# Fitting an antibody to Immunity protein 22

The surface this antibody Fv covered on Immunity protein 22, from Micromonosporaceae, spanned the N-terminus, neighbouring strands, and loops and helices rich in aromatic and acidic residues. Every structure and binding verdict here came from computation rather than experiment.

Target sequence: MSYDLAVWEGDPPSDDEAAGETYDALYHRYFENEAQPPTPRILAYVDAVSTRWPDLYGHEAQLFPLSNGLIDEASGPMVYFTMPFNRADEVSAAAAQLAADHGLVCYDPRWAHARPAAGHEH

Starting antibody: VH: QVQLVQSGAEVKKPGASVKVSCKASGYIYTDYHINWVRQAPRQGLEWMGMILYHSGTTRYAQKFKDRVTMTRDTSTSTVYMELSSLRSEDTAVYYCAREEVVRGNEPTMYWGQGTLVTVSS VL: DIVMTQTPLSLSVTPGQPASISCRSSESVLTGHGLNMLYWYLHKPGQPPQLLIYLASNRASGVPDRFSGSGSGTDFTLKISRVEAEDVGVYYCMQGFSDPETFGGGTKVEIK

A model of the two together, with the target as the first chain:
């Protein structure tokens, strides 16, 4: 079983339903169609995540030709990444905070939740 | 309804490679993971790894990391698992299993029919 | 790797009688959000595995209500309130918490 996150460049959604609609549109546009070069902001985010978790997403994942890093999971204004559940609590919270620090939206597709990084939700 | 159809049984010699295909039919409106699970004779089920269909991202069990390759062809809705440097203990039925990424807690799982790979000298 | 230990290895059950299968994990499979990443499968002869129970206690769609799962952390149980002929096969618990996903050794259920 895999825990997934989506992170994208765009306006903060008004609620979880709006976030879900944006997720669906971006995923279809950039992942179910021909991939596009990642935006500079997504590239900076991918670099930050890959540096923080090199065992999951870093350059170590690229030591073998068939083991790709997180950059291959990015297209245009969006990155979509996956992890085992035993890493989900730690990684998802920190990855959501990093997304906020980069002015990005973070979304959890399995639970249909926008992931605000901190400080603004109860 | 989603169905997974796997390639036919194979007989291989030690040291060879095998490439098993898993073709999805039905609608592909959501992202999904293809897991590969095998069962050796008189043994339990063993997870080998997974591939995220749309991105091609993989996670391999450490046991297989140096010998397994998972790829996909989005134009044919097909996922492949290649196991190299085959040994007799790799004789097993190999299953692909589709895990859909859906909103909510309930996983959606569809299994292929299985592919028997026999490794004999 | 998380080791999954099932007991018993086999059951021979009179039709209509209950059955109970135990699964123990070597490490907790409970997430920080209170989800037990524990799954039960039935593998019938000549068929691929079938999901019965997800997240320890939830029946998968189309699974009869005579199947129930319980437990948390490291100790889990699958119960069949009244065993029927179509329930014959090998039952596996599986943890989806840590890579590699691992299965129990299986419990063979037969009709007496």
């Amino acid at each position: 079983m895999s825990y997934d996150l989506a992170v994208w460049e765009g306006d903060p959604p008004s609620d979880d339903e709006a976030a879900g609609e944006t997720y669906d549109a971006l995923y279809h546009r950039y992942f179910e169609n021909e991939a596009q070069p990642p935006t500079p902001r997504i590239l900076a985010y991918v670099d930050a995540v890959s540096t923080r978790w090199p065992d999951l997403y870093g350059h170590e994942a690229q030591l073998f030709p068939l083991s790709n890093g997180l950059i291959d999971e990015a297209s245009g204004p969006m990155v979509y990444f996956t992890m085992p559940f035993n890493r989900a609590d730690e990684v998802s919270a920190a990855a959501a905070q990093l997304a906020a620090d980069h002015g990005l939206v973070c979304y959890d597709p399995r639970w249909a939740h926008a992931r605000p990084a901190a400080g603004h939700e109860h | 309804q989603v169905q997974l159809v796997q390639s036919g049984a194979e007989v291989k010699k030690p040291g060879a490679s095998v490439k098993v295909s898993c073709k999805a039919s039905g609608y592909i409106y959501t992202d999904y993971h293809i897991n590969w699970v095998r069962q050796a004779p008189r043994q339990g089920l063993e997870w080998m790894g997974m591939i995220l269909y749309h991105s091609g991202t993989t996670r391999y069990a450490q046991k297989f990391k140096d010998r397994v390759t998972m790829t996909r062809d989005t134009s044919t809705s097909t996922v492949y698992m290649e196991l190299s440097s085959l040994r007799s203990e790799d004789t097993a039925v190999y299953y692909c299993a589709r895990e859909e990424v859906v909103r909510g807690n309930e996983p959606t799982m569809y299994w292929g029919q299985g592919t028997l790979v026999t490794v004999s000298s | 790797d998380i080791v999954m230990t099932q007991t018993p290895l086999s059951l021979s059950v009179t039709p209509g009688q209950p059955a109970s299968i135990s699964c123990r994990s070597s490490e907790s499979v409970l997430t920080g959000h209170g989800l037990n990443m524990l799954y039960w499968y039935l593998h019938k002869p000549g068929q691929p595995p079938q999901l019965l129970i997800y997240l320890a206690s939830n029946r998968a769609s189309g699974v009869p209500d005579r199947f129930s799962g319980s437990g948390s952390g490291t100790d889990f149980t699958l119960k069949i309130s009244r065993v029927e002929a179509e329930d014959v096969g090998v039952y596996y618990c599986m943890q989806g918490f840590s890579d590699p996903e691992t299965f129990g050794g299986g419990t063979k259920v037969e009709i007496k």

Numbering runs sequentially along each chain, rather than following an antibody scheme. Each mutant was built on, and compared with, the best design so far.

## Mutant 1

Light-chain F97Y + E101D improved the modelled interface, and both CDR-L3 edits were carried forward. Tyrosine kept phenylalanine's packing and backbone hydrogen bonds with target F85 and N86, and added a hydrogen bond to target D89, which light-chain H33 released. The shorter aspartate still bonded to target M1's backbone. The new hydroxyl plausibly helped, though neither edit was tested alone.

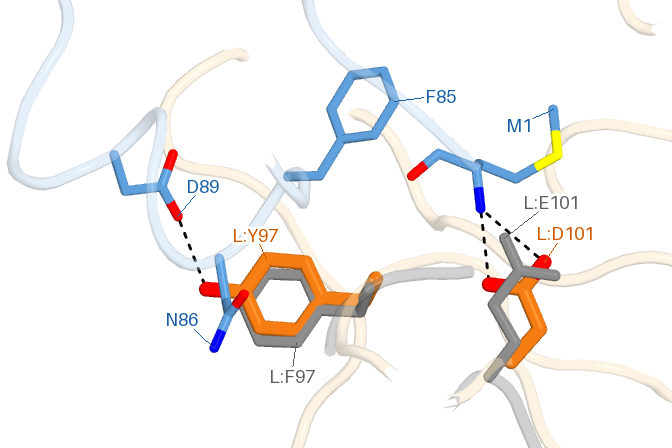
Light-chain F97Y + E101D beside target M1, F85, N86 and D89, with old side chains gray, new ones orange and target residues blue. Only one of the repeated predictions is pictured each time, with dashes for its possible hydrogen bonds; only those that persist from model to model count as bonds in the text.

## Mutant 2

Heavy-chain V102E + light-chain Y97K was predicted to bind worse. Lysine preserved the backbone bonds but lost the packing on target F85 and the bond to D89, suggesting that a complementary charge could not replace the ring. The CDR-H3 glutamate, like valine, only grazed the target.

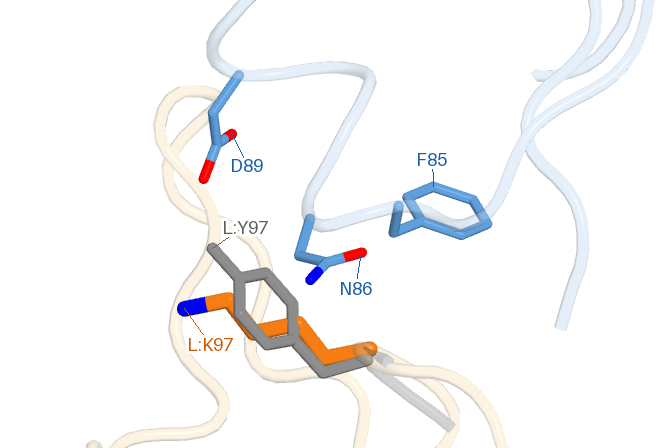
Light-chain Y97K beside target F85, N86 and D89.

## Mutant 3

With heavy-chain D31N + H54R, the modelled interface deteriorated. In CDR-H1, asparagine removed a negative charge near target D4 and still bonded to Y27, though no longer to Y80. In CDR-H2, arginine left target Y27 for F31 and the D72 backbone. These exchanges offered no clear explanation.

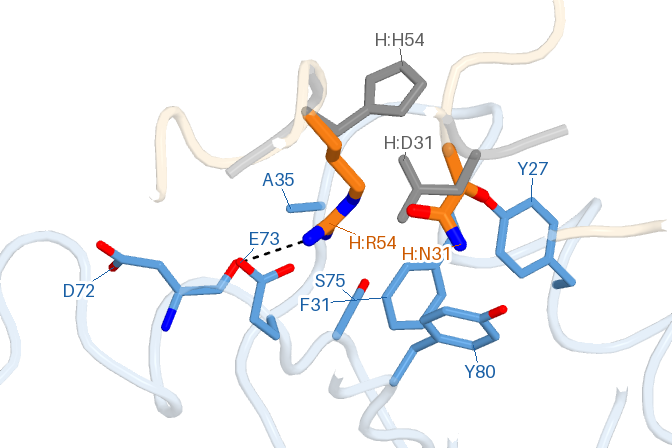
Heavy-chain D31N + H54R near target Y27, F31, D72 and Y80, with the old binder overlaid on the new pose.

## Mutant 4

Heavy-chain D31W + R103H was predicted to bind worse. Tryptophan spread across target Y23, Y27, F31, M78 and Y80, but gave up aspartate's hydrogen bonds to Y27 and Y80. In CDR-H3, histidine lost arginine's packing against target A112. Either loss may have outweighed the broader aromatic contact.

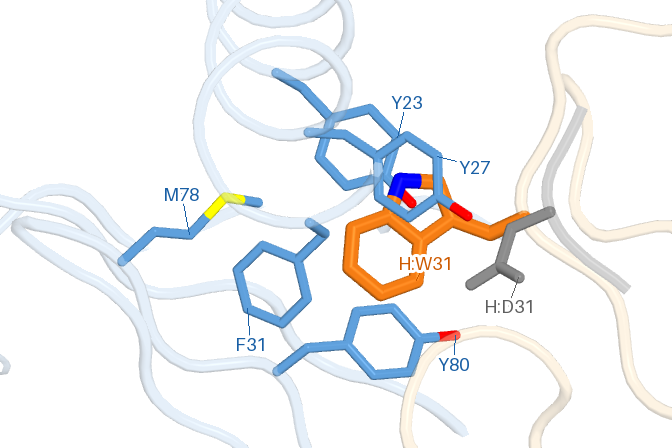
Heavy-chain D31W among target Y23, Y27, F31, M78 and Y80.

## Mutant 5

After heavy-chain R103I + light-chain Y97T, the modelled interface deteriorated sharply. The arginine had rested against target A112, and the tyrosine had engaged target F85, N86 and D89. Shorter, branched replacements might not reach those partners, but no reliable pose emerged to check.

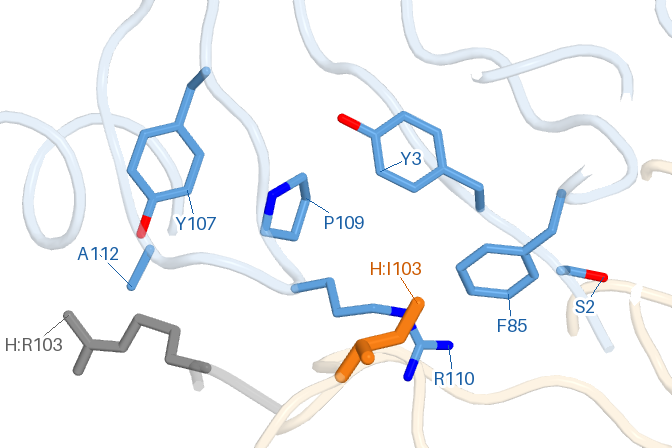
Heavy-chain R103I laid onto the earlier pose, near target P109, R110 and A112.

## Mutant 6

Heavy-chain R59I + R103Q was predicted to bind far worse. Glutamine retained contact with target A112, whereas isoleucine in CDR-H2 lost arginine's hydrogen bond to target S2 and its packing on P84. That pointed tentatively to R59I, although light-chain Y97 also lost its bond to target D89.

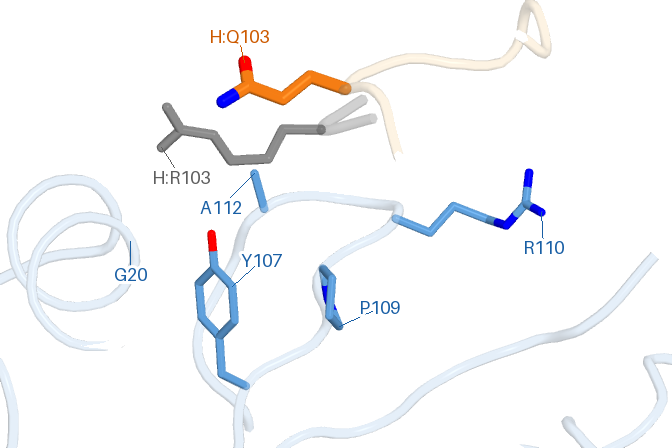
Heavy-chain R103Q near target G20, Y107 and A112.

## Mutant 7

With heavy-chain H33Y + light-chain H33E, the modelled interface improved, and both edits joined the best design so far. In CDR-H1, histidine had hydrogen-bonded to target D4; the longer tyrosine bonded to target S2, D4 and T82, a polar cluster suited to its hydroxyl. Heavy-chain M50 also settled against target S2. The CDR-L1 position made no lasting contact before or after, but a contribution could not be excluded.

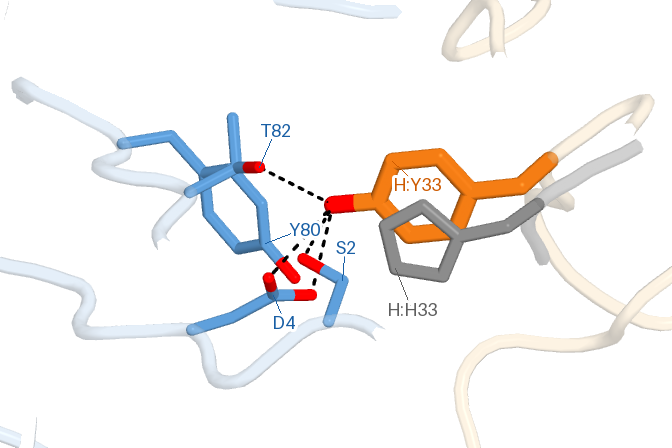
Heavy-chain H33Y beside target S2, D4, Y80 and T82.

## Mutant 8

Heavy-chain Y33H + V102Y left the modelled interface about the same and was not kept. The restored histidine bonded to target D4 and T82 but not S2, while the new CDR-H3 tyrosine met target Y23. Either gains offset losses, or tyrosine at heavy-chain 33 mattered less than its contacts suggested.

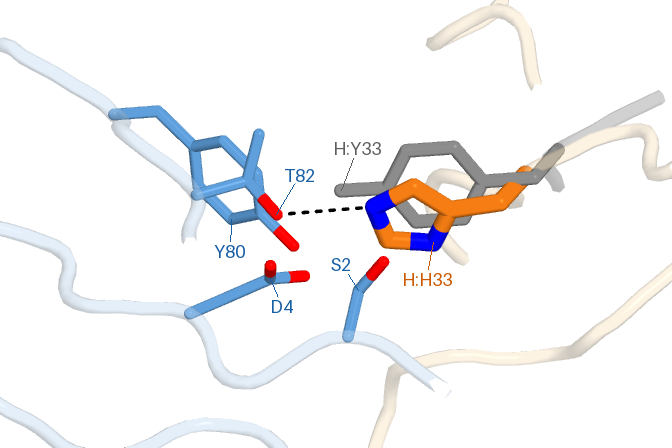
Heavy-chain Y33H beside target S2, D4, Y80 and T82.

## Mutant 9

Heavy-chain L52M + S55D was predicted to bind much worse. Within CDR-H2, methionine lay against target Y80 as leucine had. Aspartate brought negative charge near target D72 and E73, making repulsion a plausible cause. Heavy-chain Y33 and M50 also lost interactions with target S2.

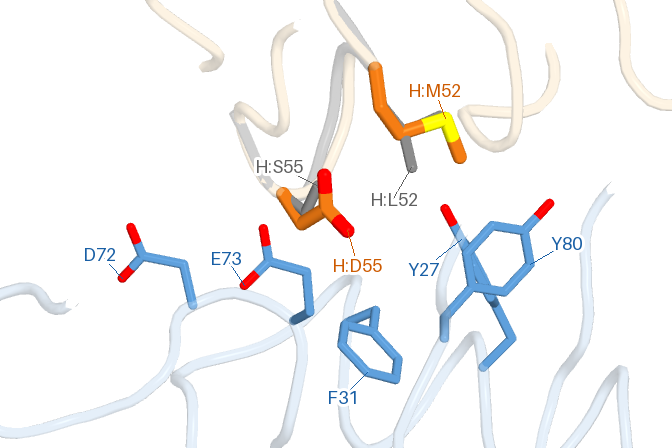
Heavy-chain L52M + S55D near target D72, E73 and Y80.

## Mutant 10

Following heavy-chain G104D + light-chain G96Y, the modelled interface deteriorated severely. CDR-H3 lost its backbone hydrogen bond to target R110, perhaps because that geometry needed glycine's flexibility. The CDR-L3 tyrosine reached target M1, but light-chain M37 and M94 lost their packing there, suggesting crowding.

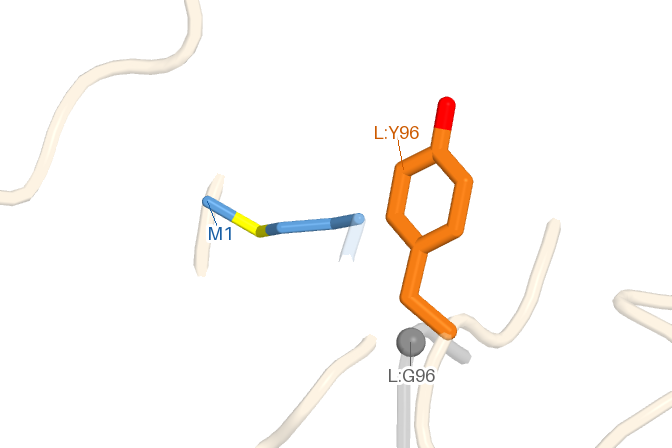
Light-chain G96Y beside target M1.

## Mutant 11

Heavy-chain L52N + light-chain M37L was predicted to bind worse. Polar asparagine only brushed target Y80, where leucine had packed. In CDR-L1, the new leucine kept target F85 but lost M1. Both edits removed hydrophobic contact, so either could have been responsible.

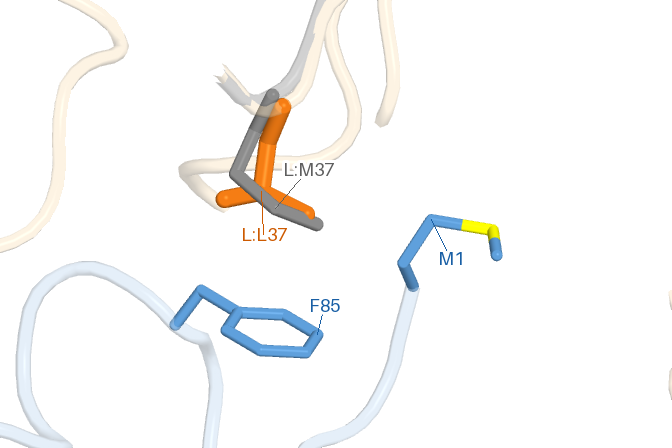
Light-chain M37L beside target M1 and F85.

## Mutant 12

With heavy-chain R59S + light-chain Y97N, the antibody was predicted to bind far worse. Arginine had bonded to target M1, S2 and T82 while lying along M83 and P84, and tyrosine had covered target F85 and N86. Small polar replacements probably could not do the same, though the pose was too uncertain to tell.

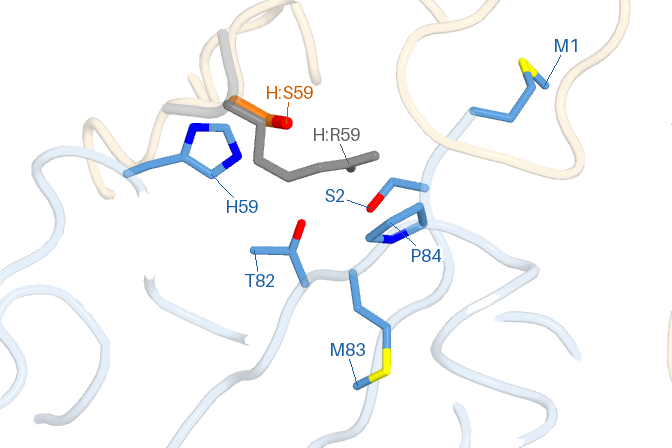
Heavy-chain R59S laid onto the earlier pose, near target M1, S2, T82 and P84.

## Mutant 13

Heavy-chain E99L + light-chain S98Y made the modelled interface deteriorate steeply. The CDR-H3 glutamate had touched target M1, and the CDR-L3 serine target N86. Removing an acid near target R110 or adding bulk might have hurt, but without a trustworthy pose both remained guesses.

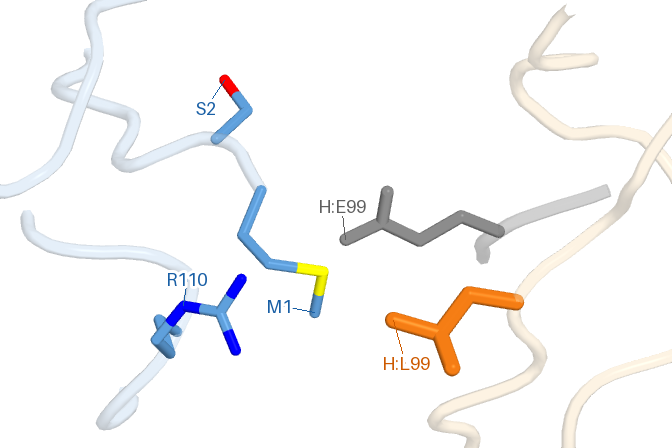
Heavy-chain E99L laid onto the earlier pose, near target M1, S2 and R110.

## Mutant 14

Heavy-chain T58S + E99W was predicted to bind much worse. Tryptophan still touched target M1, but the pose shifted, breaking hydrogen bonds from heavy-chain Y33 to target S2 and from heavy-chain R59 to target M1. The CDR-H2 threonine had made little contact, so tryptophan seemed the likelier cause.

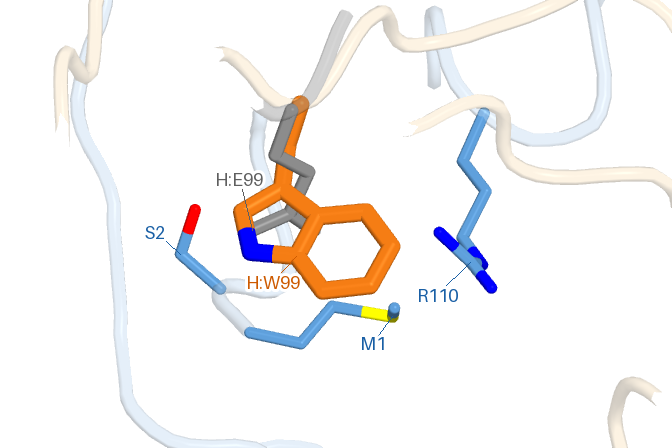
Heavy-chain E99W beside target M1, S2 and R110.

## Mutant 15

After heavy-chain T57R + light-chain S98H, the modelled interface deteriorated greatly. Locally, the contacts looked reasonable: arginine in CDR-H2 packed against target E73, which threonine had only skimmed, and histidine replaced serine's packing on target N86 with a hydrogen bond. The cost may have lain elsewhere, as heavy-chain Y33 and M50 let go of target S2.

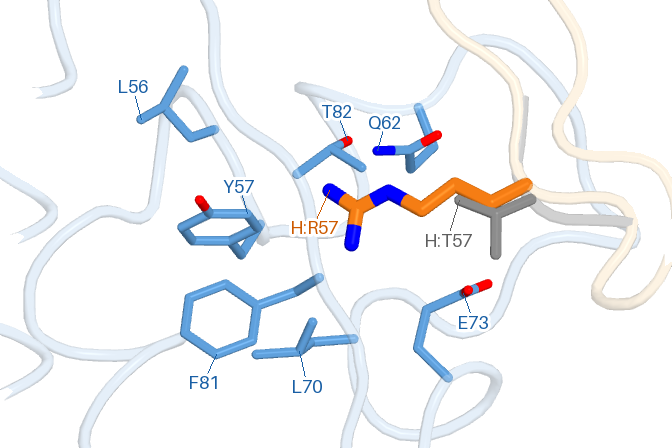
Heavy-chain T57R near target L70, E73 and T82.

## Mutant 16

Heavy-chain V102Y + light-chain Y97L was predicted to bind worse. Leucine kept the contacts with target F85 and N86 but could not hydrogen-bond to D89. The CDR-H3 tyrosine hardly engaged the target this time, and heavy-chain Y33 lost its bond to target S2. The missing light-chain hydroxyl was a plausible contributor.

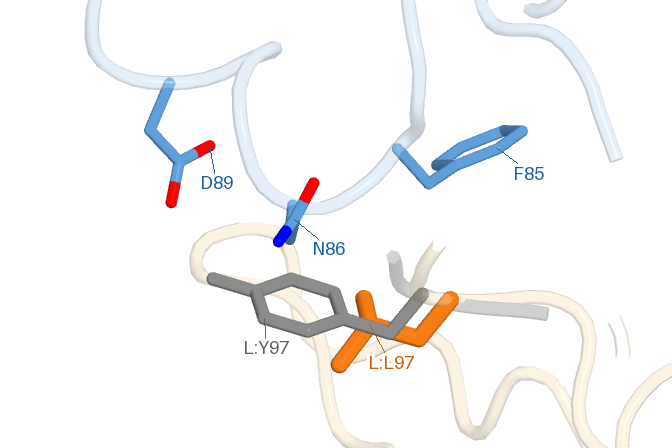
Light-chain Y97L beside target F85, N86 and D89.

## What this target wants from a binder

Mutant 7 was best overall, carrying heavy-chain H33Y and light-chain H33E + F97Y + E101D. It was predicted to bind far better than the start, with moderate confidence in its modelled interface.

Final antibody: VH: QVQLVQSGAEVKKPGASVKVSCKASGYIYTDYYINWVRQAPRQGLEWMGMILYHSGTTRYAQKFKDRVTMTRDTSTSTVYMELSSLRSEDTAVYYCAREEVVRGNEPTMYWGQGTLVTVSS VL: DIVMTQTPLSLSVTPGQPASISCRSSESVLTGEGLNMLYWYLHKPGQPPQLLIYLASNRASGVPDRFSGSGSGTDFTLKISRVEAEDVGVYYCMQGYSDPDTFGGGTKVEIK

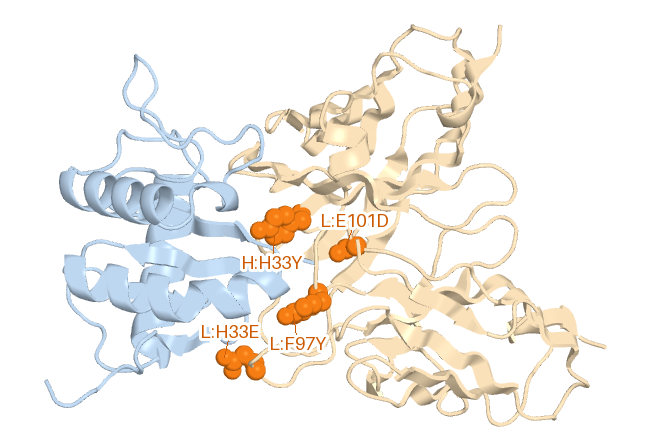
The final complex, with the target pale blue, the antibody pale orange and side chains that differ from the start as orange spheres.

The predictions favored a close fit around the target's N-terminus. Heavy-chain R59 supplied a long hydrogen-bond donor for target M1, S2 and T82, and heavy-chain 33 a polar ring for target D4 and T82, with tyrosine in the best design and histidine comparable alongside heavy-chain V102Y. Light-chain M37, Y39 and M94 and heavy-chain E99 packed around target M1.

Farther out, they favored tyrosine at light-chain 97, which combined packing on target F85 with a bond to D89. They also favored hydrophobic heavy-chain L52 against target Y80, and glycine at heavy-chain 104 for the backbone bond to target R110.

The predictions argued against added bulk around target M1, an acid beside target D72 and E73, and smaller residues at heavy-chain 59 or light-chain 97. New contacts did not appear to compensate when the network around target S2 came apart. Because all edits came in pairs, each single-position preference remains an inference.